# Side-chain swaps in a minibinder against 3-HSA hydroxylase

The target is the 3-HSA hydroxylase oxygenase from an unclassified Psychrobacter.

Target sequence: MNDISSAEITTLPSNAANKIYASAIMFRDETESARKIAPVVVNKLSEFALFRIGLPKSLGGWAGNPIETLKTYETLASAEASVAWIVWNNHLACTFGRFLDESSMKEVYSDPSHIYANSARPEGVAQTVDNGYMVSGQWTLVSGCQLADWFVLRCLVISEGSPTTLGPGANLKLFFYSQERCKNH

Starting binder sequence: MIDDSRNSVDFEDIDPDELEAFIDLFFDPVGERLLGRYLSEEQREELREAKAALREEVGRLRAAR

Backbone model:
Amino acid sequence: MNDISSAEITTLPSNAANKIYASAIMFRDETESARKIAPVVVNKLSEFALFRIGLPKSLGGWAGNPIETLKTYETLASAEASVAWIVWNNHLACTFGRFLDESSMKEVYSDPSHIYANSARPEGVAQTVDNGYMVSGQWTLVSGCQLADWFVLRCLVISEGSPTTLGPGANLKLFFYSQERCKNH
Amino acid sequence: MIDDSRNSVDFEDIDPDELEAFIDLFFDPVGERLLGRYLSEEQREELREAKAALREEVGRLRAAR
């Protein structure tokens, strides 16, 4: 008979969600009254890599398939919907990372303790300049963004002859900014 | 703020079929299950808005081709 307890950390993200379930319920009142996830629950989510379900195992993720991902969300949501929501949004933010080159992907996603957030709309502007872009904007971010170490931000790229508003032909770009880079805004 | 374009992705480099497949895989099944049982009205609206924004981006990518 296999020793299930000795293998439990190496199994599935849905199993990790089950281990957090009681904590999510226990701190439900604190989470609701503060309108942010209780720190104990955040620490457990990070410990079990639930902010990085979709990332490959080489980056400390689960390489989670769709079925296990849904089971994970359902387990967390049944305990506290806000917990499932931040994990879901974090997964979306990580999904865009797959389009980065390898060195950028390692820079953004190498720290297993990091939390990610993304914006829903291209509310920023990236003005083309000689050595890159002058980036500015104020983005509406989803709930839980105050916990994030990295942001995936959408910008309209402005250059001579390009559209200055959204629409056909608009040039969009995703920027991955650390919180340290954004702290002076 | 000046950025050297490191840690960035041009949307035109994203395959719109791949992005749409992601939307269909992760938003629709999760949205239906979560909206039916667990999310608040506010959370459901955020989910719908995020999904709509991503589908608009797919539309723009296809129109640019």

All structures and binding effects reported here come from computational prediction, and none has been measured.

## Round 1: E12R

The predicted binding call for the binder swap E12R is no change. In a binder loop, E12 has no stable partner, whereas arginine lies against target N171 and hydrogen-bonds to it. The salt bridge from binder D10 to target K173 disappears, which may offset the new contact. The starting design remains the baseline.

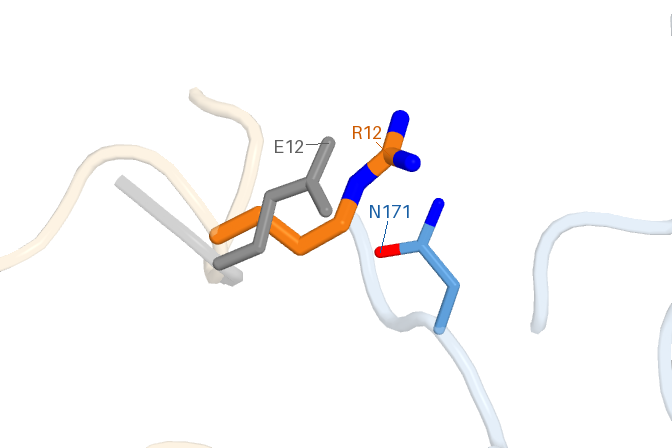
E12R beside target N171, with the old side chain in gray, the new one in orange and the target in blue. Each close-up shows one of several predicted models, with close polar atoms joined by dashes; only those that persist from model to model count as bonds in the text.

## Round 2: R37K and A53T

Under R37K and A53T, the computed affinity does not move appreciably. Neither arginine nor lysine at position 37, in the binder's first helix, holds a lasting contact here. In the second helix, threonine only grazes target A120, as alanine does. Both positions seem peripheral in this design, and neither swap is kept.

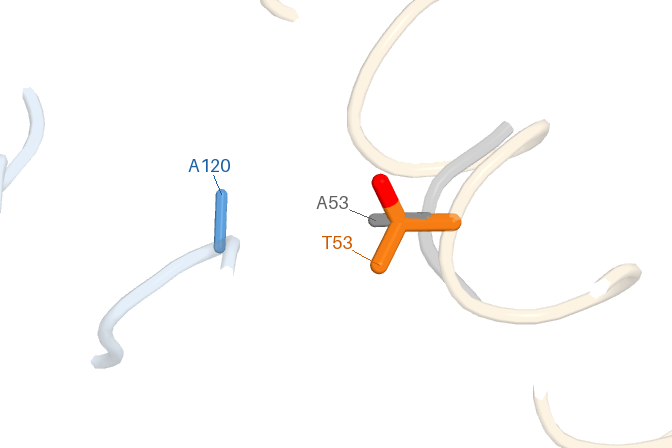
A53T with target A120.

## Round 3: S5D, V30Y and E49A

S5D, V30Y and E49A are expected to make the binder neither tighter nor looser than the baseline. Aspartate at loop position 5 preserves the contact with target Y133. In the first helix, V30 rests against target L70 and Y73, while the larger tyrosine merely skims L70 and E74. Position 49, in the second helix, stays marginally in reach of target R121. The baseline stands.

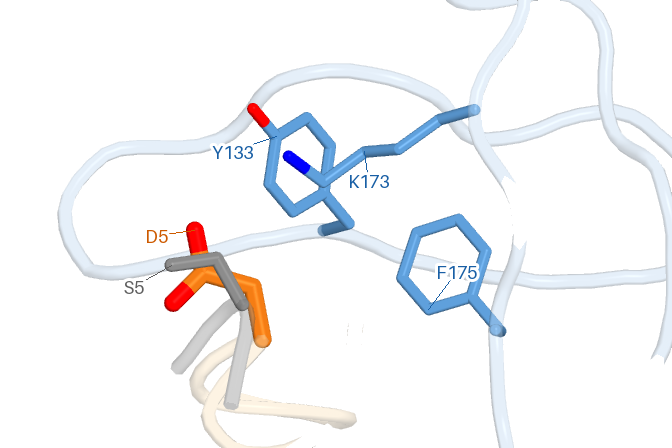
S5D with target Y133, K173 and F175.

## Round 4: L54Y

The sequence containing L54Y is predicted to bind with essentially unchanged tightness. Leucine in the second helix contacts target L92. Tyrosine keeps that contact, extends to target F96, A120 and R154, and hydrogen-bonds to N118, R154 and the backbone of S119. The richer network brings no evident benefit, perhaps because burying polar groups costs them their bonds to water. Leucine is retained.

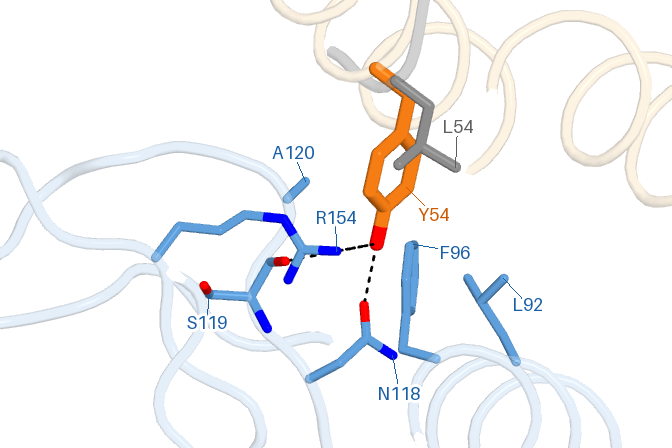
L54Y among target L92, F96, N118, S119, A120 and R154.

## Round 5: E18K and E46H

Here E18K and E46H keep modelled binding steady. The charge reversal in the first helix removes a salt bridge to target R98. In the second helix, histidine still leans on target W85 but lacks the glutamate's hydrogen bonds to W85 and S143. These polar contacts may be dispensable, or offset by new packing such as binder L35 against target W88. Neither swap is carried forward.

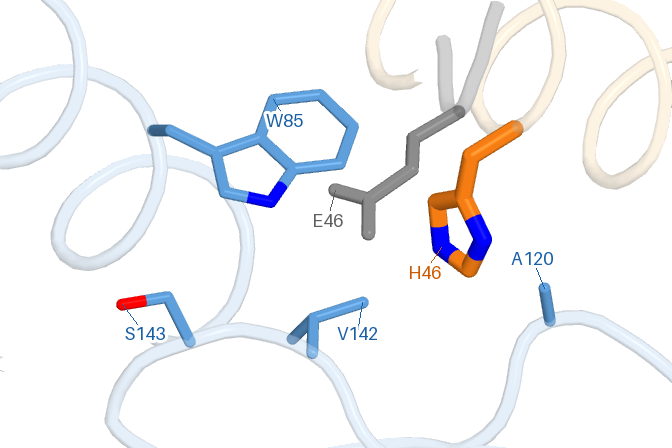
E46H with target W85, A120, V142 and S143.

## Round 6: F26M

The computed binding call for F26M against the target is a gain. Phenylalanine in the first helix contacts target P66, T69 and H91. Methionine keeps H91, trades the others for L92 and T95, and forms a hydrogen bond involving backbone with target W88. Nearby, binder L19 and F22 both gain contact with target F99. A flexible, unbranched side chain plausibly lets the helix settle better on this largely hydrophobic surface than a rigid ring does. F26M enters the baseline.

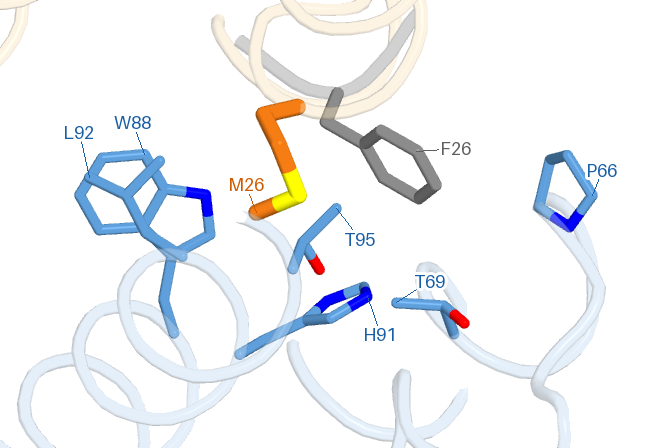
F26M among target P66, T69, W88, H91, L92 and T95.

## Round 7: F27I, L34A and E46Q

Under F27I, L34A and E46Q, the predicted affinity moves downward. In the first helix, F27 spans target W88 and L92, but isoleucine reaches only W88. Alanine at 34 gives up the leucine's contact with target L70 and meets E74 instead. Glutamine at 46 stays against target W85 and adds a hydrogen bond to it. Reduced hydrophobic coverage is a reasonable explanation, although the swaps are not tested separately. All are discarded.

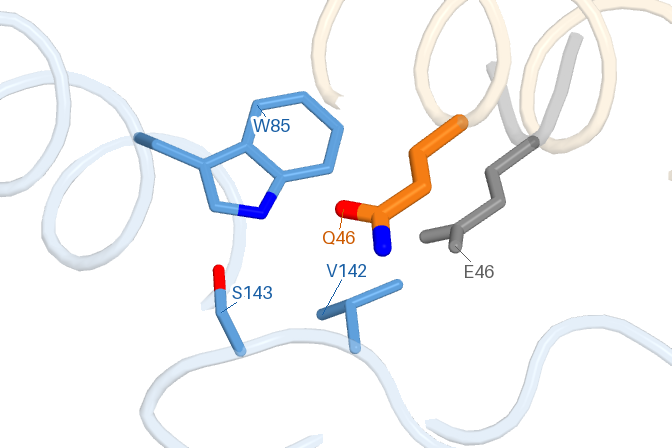
E46Q with target W85, V142 and S143.

## Round 8: Q43R and A50M

Q43R and A50M are expected to make the binder tighter than the baseline. Both lie in the second helix. Arginine rests on target W85, as glutamine does. Alanine at 50 reaches only target A120, whereas methionine also covers W88 and L92. Filling this nonpolar space may help, but the credit cannot be divided between the swaps. Both join the baseline.

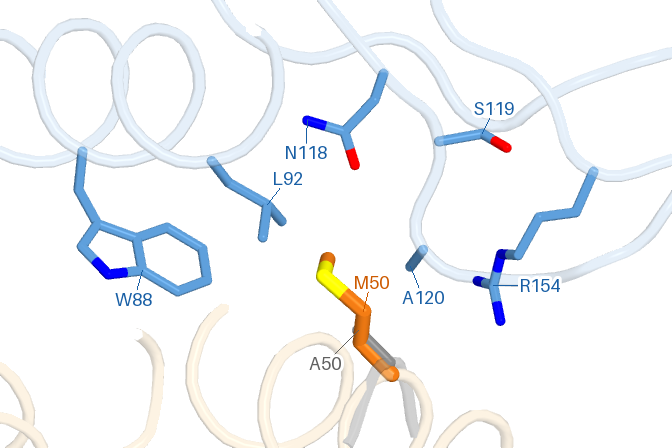
A50M with target W88, L92, A120 and neighbouring residues.

## Round 9: M1Q, L54V and R60K

The sequence containing M1Q, L54V and R60K is predicted to bind more loosely. At the binder's N-terminus, glutamine exchanges packing against target H185 for a main-chain hydrogen bond with V135. In the second helix, L54 contacts target F96 and R154, while the shorter valine scarcely reaches R154. Lysine at 60 loses the arginine's faint contacts with target L166, G167 and L172. Lost reach at 54 is a plausible cause, though not an isolated one. The baseline is unchanged.

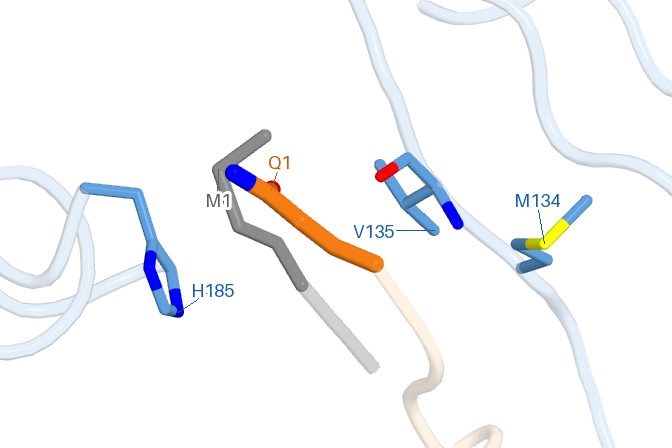
M1Q with target M134, V135 and H185.

## Round 10: D3W and V9A

Here D3W and V9A keep computed binding about level. Binder loop residue D3 pairs with the backbone of target Y133, hydrogen-bonds to Y177 and forms a salt bridge with R181. Tryptophan only brushes target N131, G132 and Y133. In the binder's strand, alanine at 9 loses target L100 but keeps F99 and the main-chain bond to L174. The contacts do not readily explain why these losses are tolerated. Neither swap is adopted.

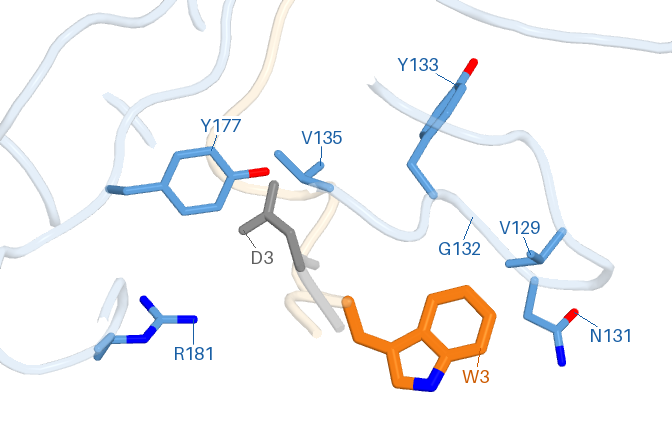
D3W with target N131, G132, Y133, Y177, R181 and neighbouring residues.

## Round 11: R43V

The predicted binding call for R43V is a loss. Valine still touches target W85, but binder E46, one helical turn away, no longer does. The long arginine may help seat this part of the second helix on the tryptophan, and β-branched valine is also generally less suited to a helix. The baseline keeps R43.

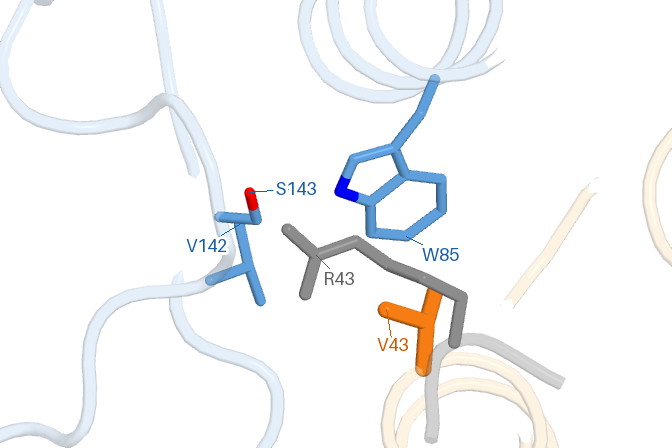
R43V with target W85, V142 and S143.

## Round 12: F27H, R37K and L39Q

Under F27H, R37K and L39Q, the modelled affinity moves sharply downward. Histidine at 27 loses the phenylalanine's contact with target W88. Lysine at 37 lacks the salt bridge that arginine makes to target E74 in this baseline. In the loop between the binder's helices, L39 lies against target W85, whereas glutamine meets A81. Placing polar groups where hydrophobic ones cover the tryptophans probably hurts, although no single swap can be blamed. None is kept.

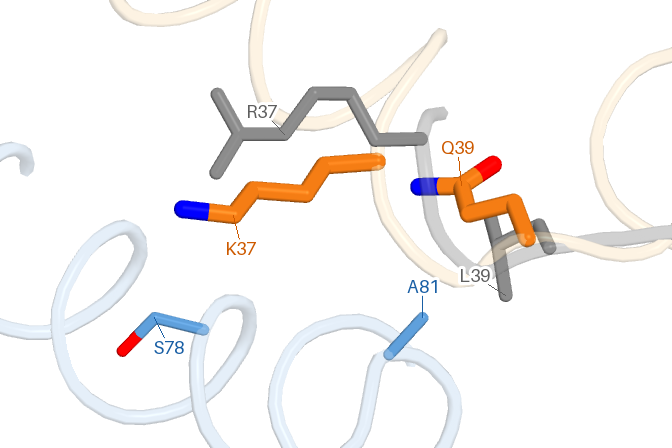
L39Q and R37K with target S78 and A81, the old binder superimposed on the new pose.

## Round 13: L39K

L39K is expected to make the binder much looser than the baseline. The leucine's contact with target W85 vanishes, and lysine finds no stable partner. Farther away, binder F11 loses target R154 and K173, suggesting a wider shift in the fit. This swap isolates position 39 and, consistent with round 12, points to a need for a nonpolar side chain beside the indole ring. L39 stays.

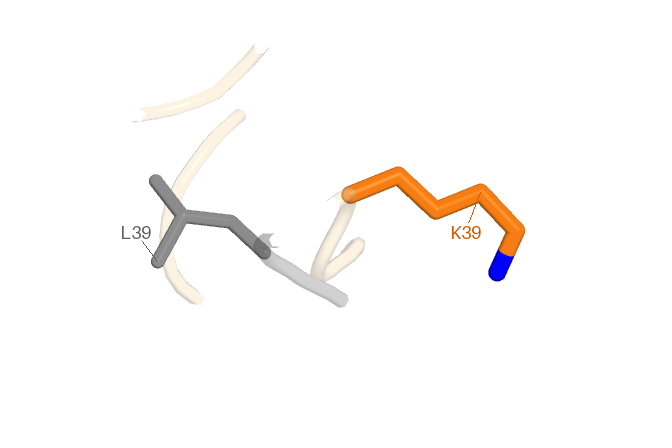
L39K with the old binder superimposed on the new pose and no target residue near enough to draw.

## Round 14: M1S, E12R and F22I

The sequence containing M1S, E12R and F22I is predicted to bind more tightly. Serine replaces the methionine's packing against target H185 with a hydrogen bond and pairs with the backbone of V135. Binder R12 again engages target N171 as the bridge from binder D10 to target K173 is lost. In the first helix, isoleucine at 22 keeps target T95 and F99, releases L92 and F96, and adds R98. E12R alone is neutral in round 1, so the other swaps or their combination may be responsible. All three enter the baseline.

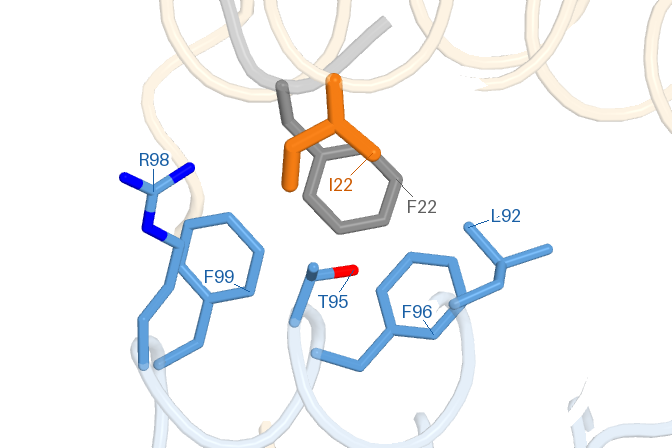
F22I among target L92, T95, F96, R98 and F99.

## Round 15: R12S and R60F

Here R12S and R60F keep predicted binding steady. Serine drops the contact with target N171, while binder D10 regains its salt bridge to target K173. Near the end of the second helix, phenylalanine lies against target loop residues L166, G167 and P168, a region that arginine only grazes. The added packing yields no net advantage, and the baseline stands.

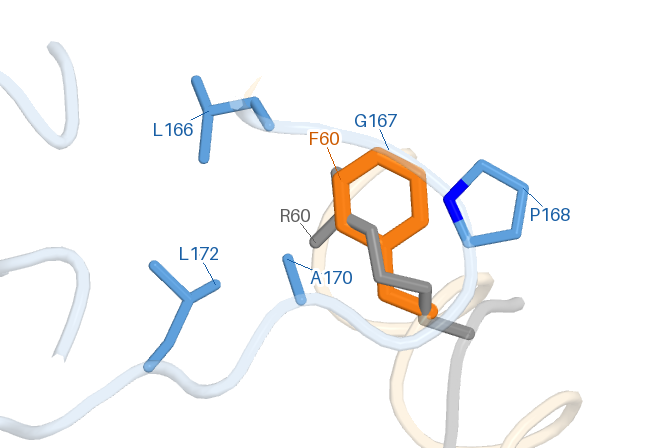
R60F with target L166, G167, P168, A170 and L172.

## Round 16: N7D and R12K

The computed binding call for N7D and R12K is no change. Aspartate at loop position 7 keeps the hydrogen bonds to target S104 and the F176 backbone, but puts a negative charge beside target E107, to which asparagine hydrogen-bonds. Lysine at 12 loses target N171. Salt bridges from binder D10 and E18 to target K173 and R98, respectively, return and may compensate. Neither swap is retained.

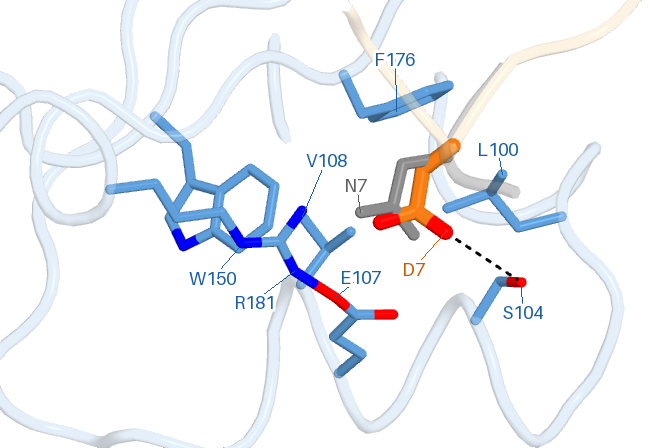
N7D with target S104, E107, V108, F176 and neighbouring residues.

## Round 17: P29V and V30Y

Under P29V and V30Y, the predicted affinity moves upward. Position 29 hardly reaches target L70 as either residue. Valine at 30 contacts target Y73 and W88, whereas tyrosine nestles among T69, L70, Y73 and H91. The same tyrosine makes only glancing contacts in round 3. Removing the adjacent proline may relax the first helix, or F26M may have freed room near target T69, but neither idea is tested separately. Both swaps are carried forward.

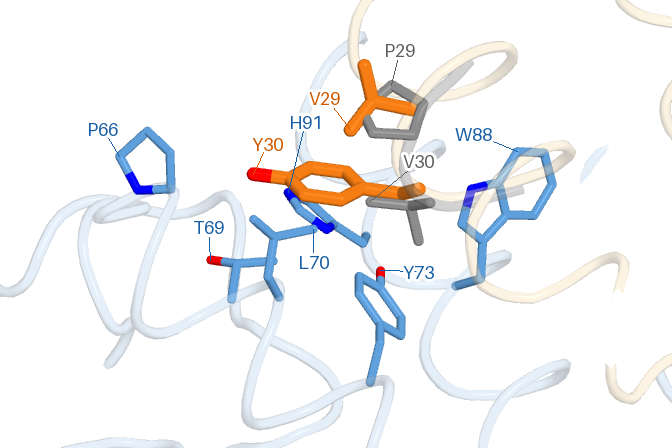
V30Y and P29V among target P66, T69, L70, Y73, W88 and H91.

## Final design and target preferences

The round 17 design ranks highest, with a confidently modelled interface and far better predicted binding than the start. It carries M1S, E12R, F22I, F26M, P29V, V30Y, Q43R and A50M.

Final binder sequence: SIDDSRNSVDFRDIDPDELEAIIDLMFDVYGERLLGRYLSEERREELREMKAALREEVGRLRAAR

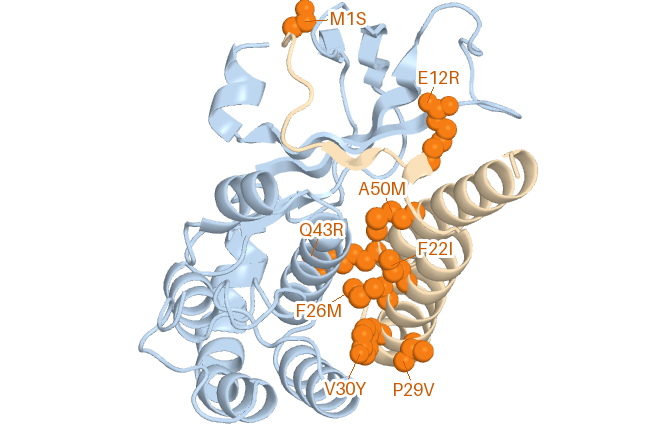
The final complex, with the target in pale blue, the binder in pale orange and side chains that differ from the start as orange spheres.

The predictions favor hydrophobic coverage of the target's helical surface around W85, W88 and L92. Single swaps give the clearest evidence, supporting nonpolar leucine at binder position 39 and long-chained arginine at 43, both against target W85, and flexible methionine at 26 against target H91 and L92. Grouped swaps suggest phenylalanine at 27, methionine at 50, isoleucine at 22, tyrosine at 30 alongside valine at 29, and at least the reach of leucine at 34 and 54.

In the final model, binder N7, V9 and F11 also pair through their backbones with target F176, L174 and L172, respectively. Polar side-chain contacts at binder positions 3, 12 and 18 appear more negotiable, and extra contacts at 54 or 60 bring no evident gain. The predictions argue most strongly against a charged or polar residue at 39. They also disfavor valine at 43 and, less certainly, smaller or more polar replacements for binder F27.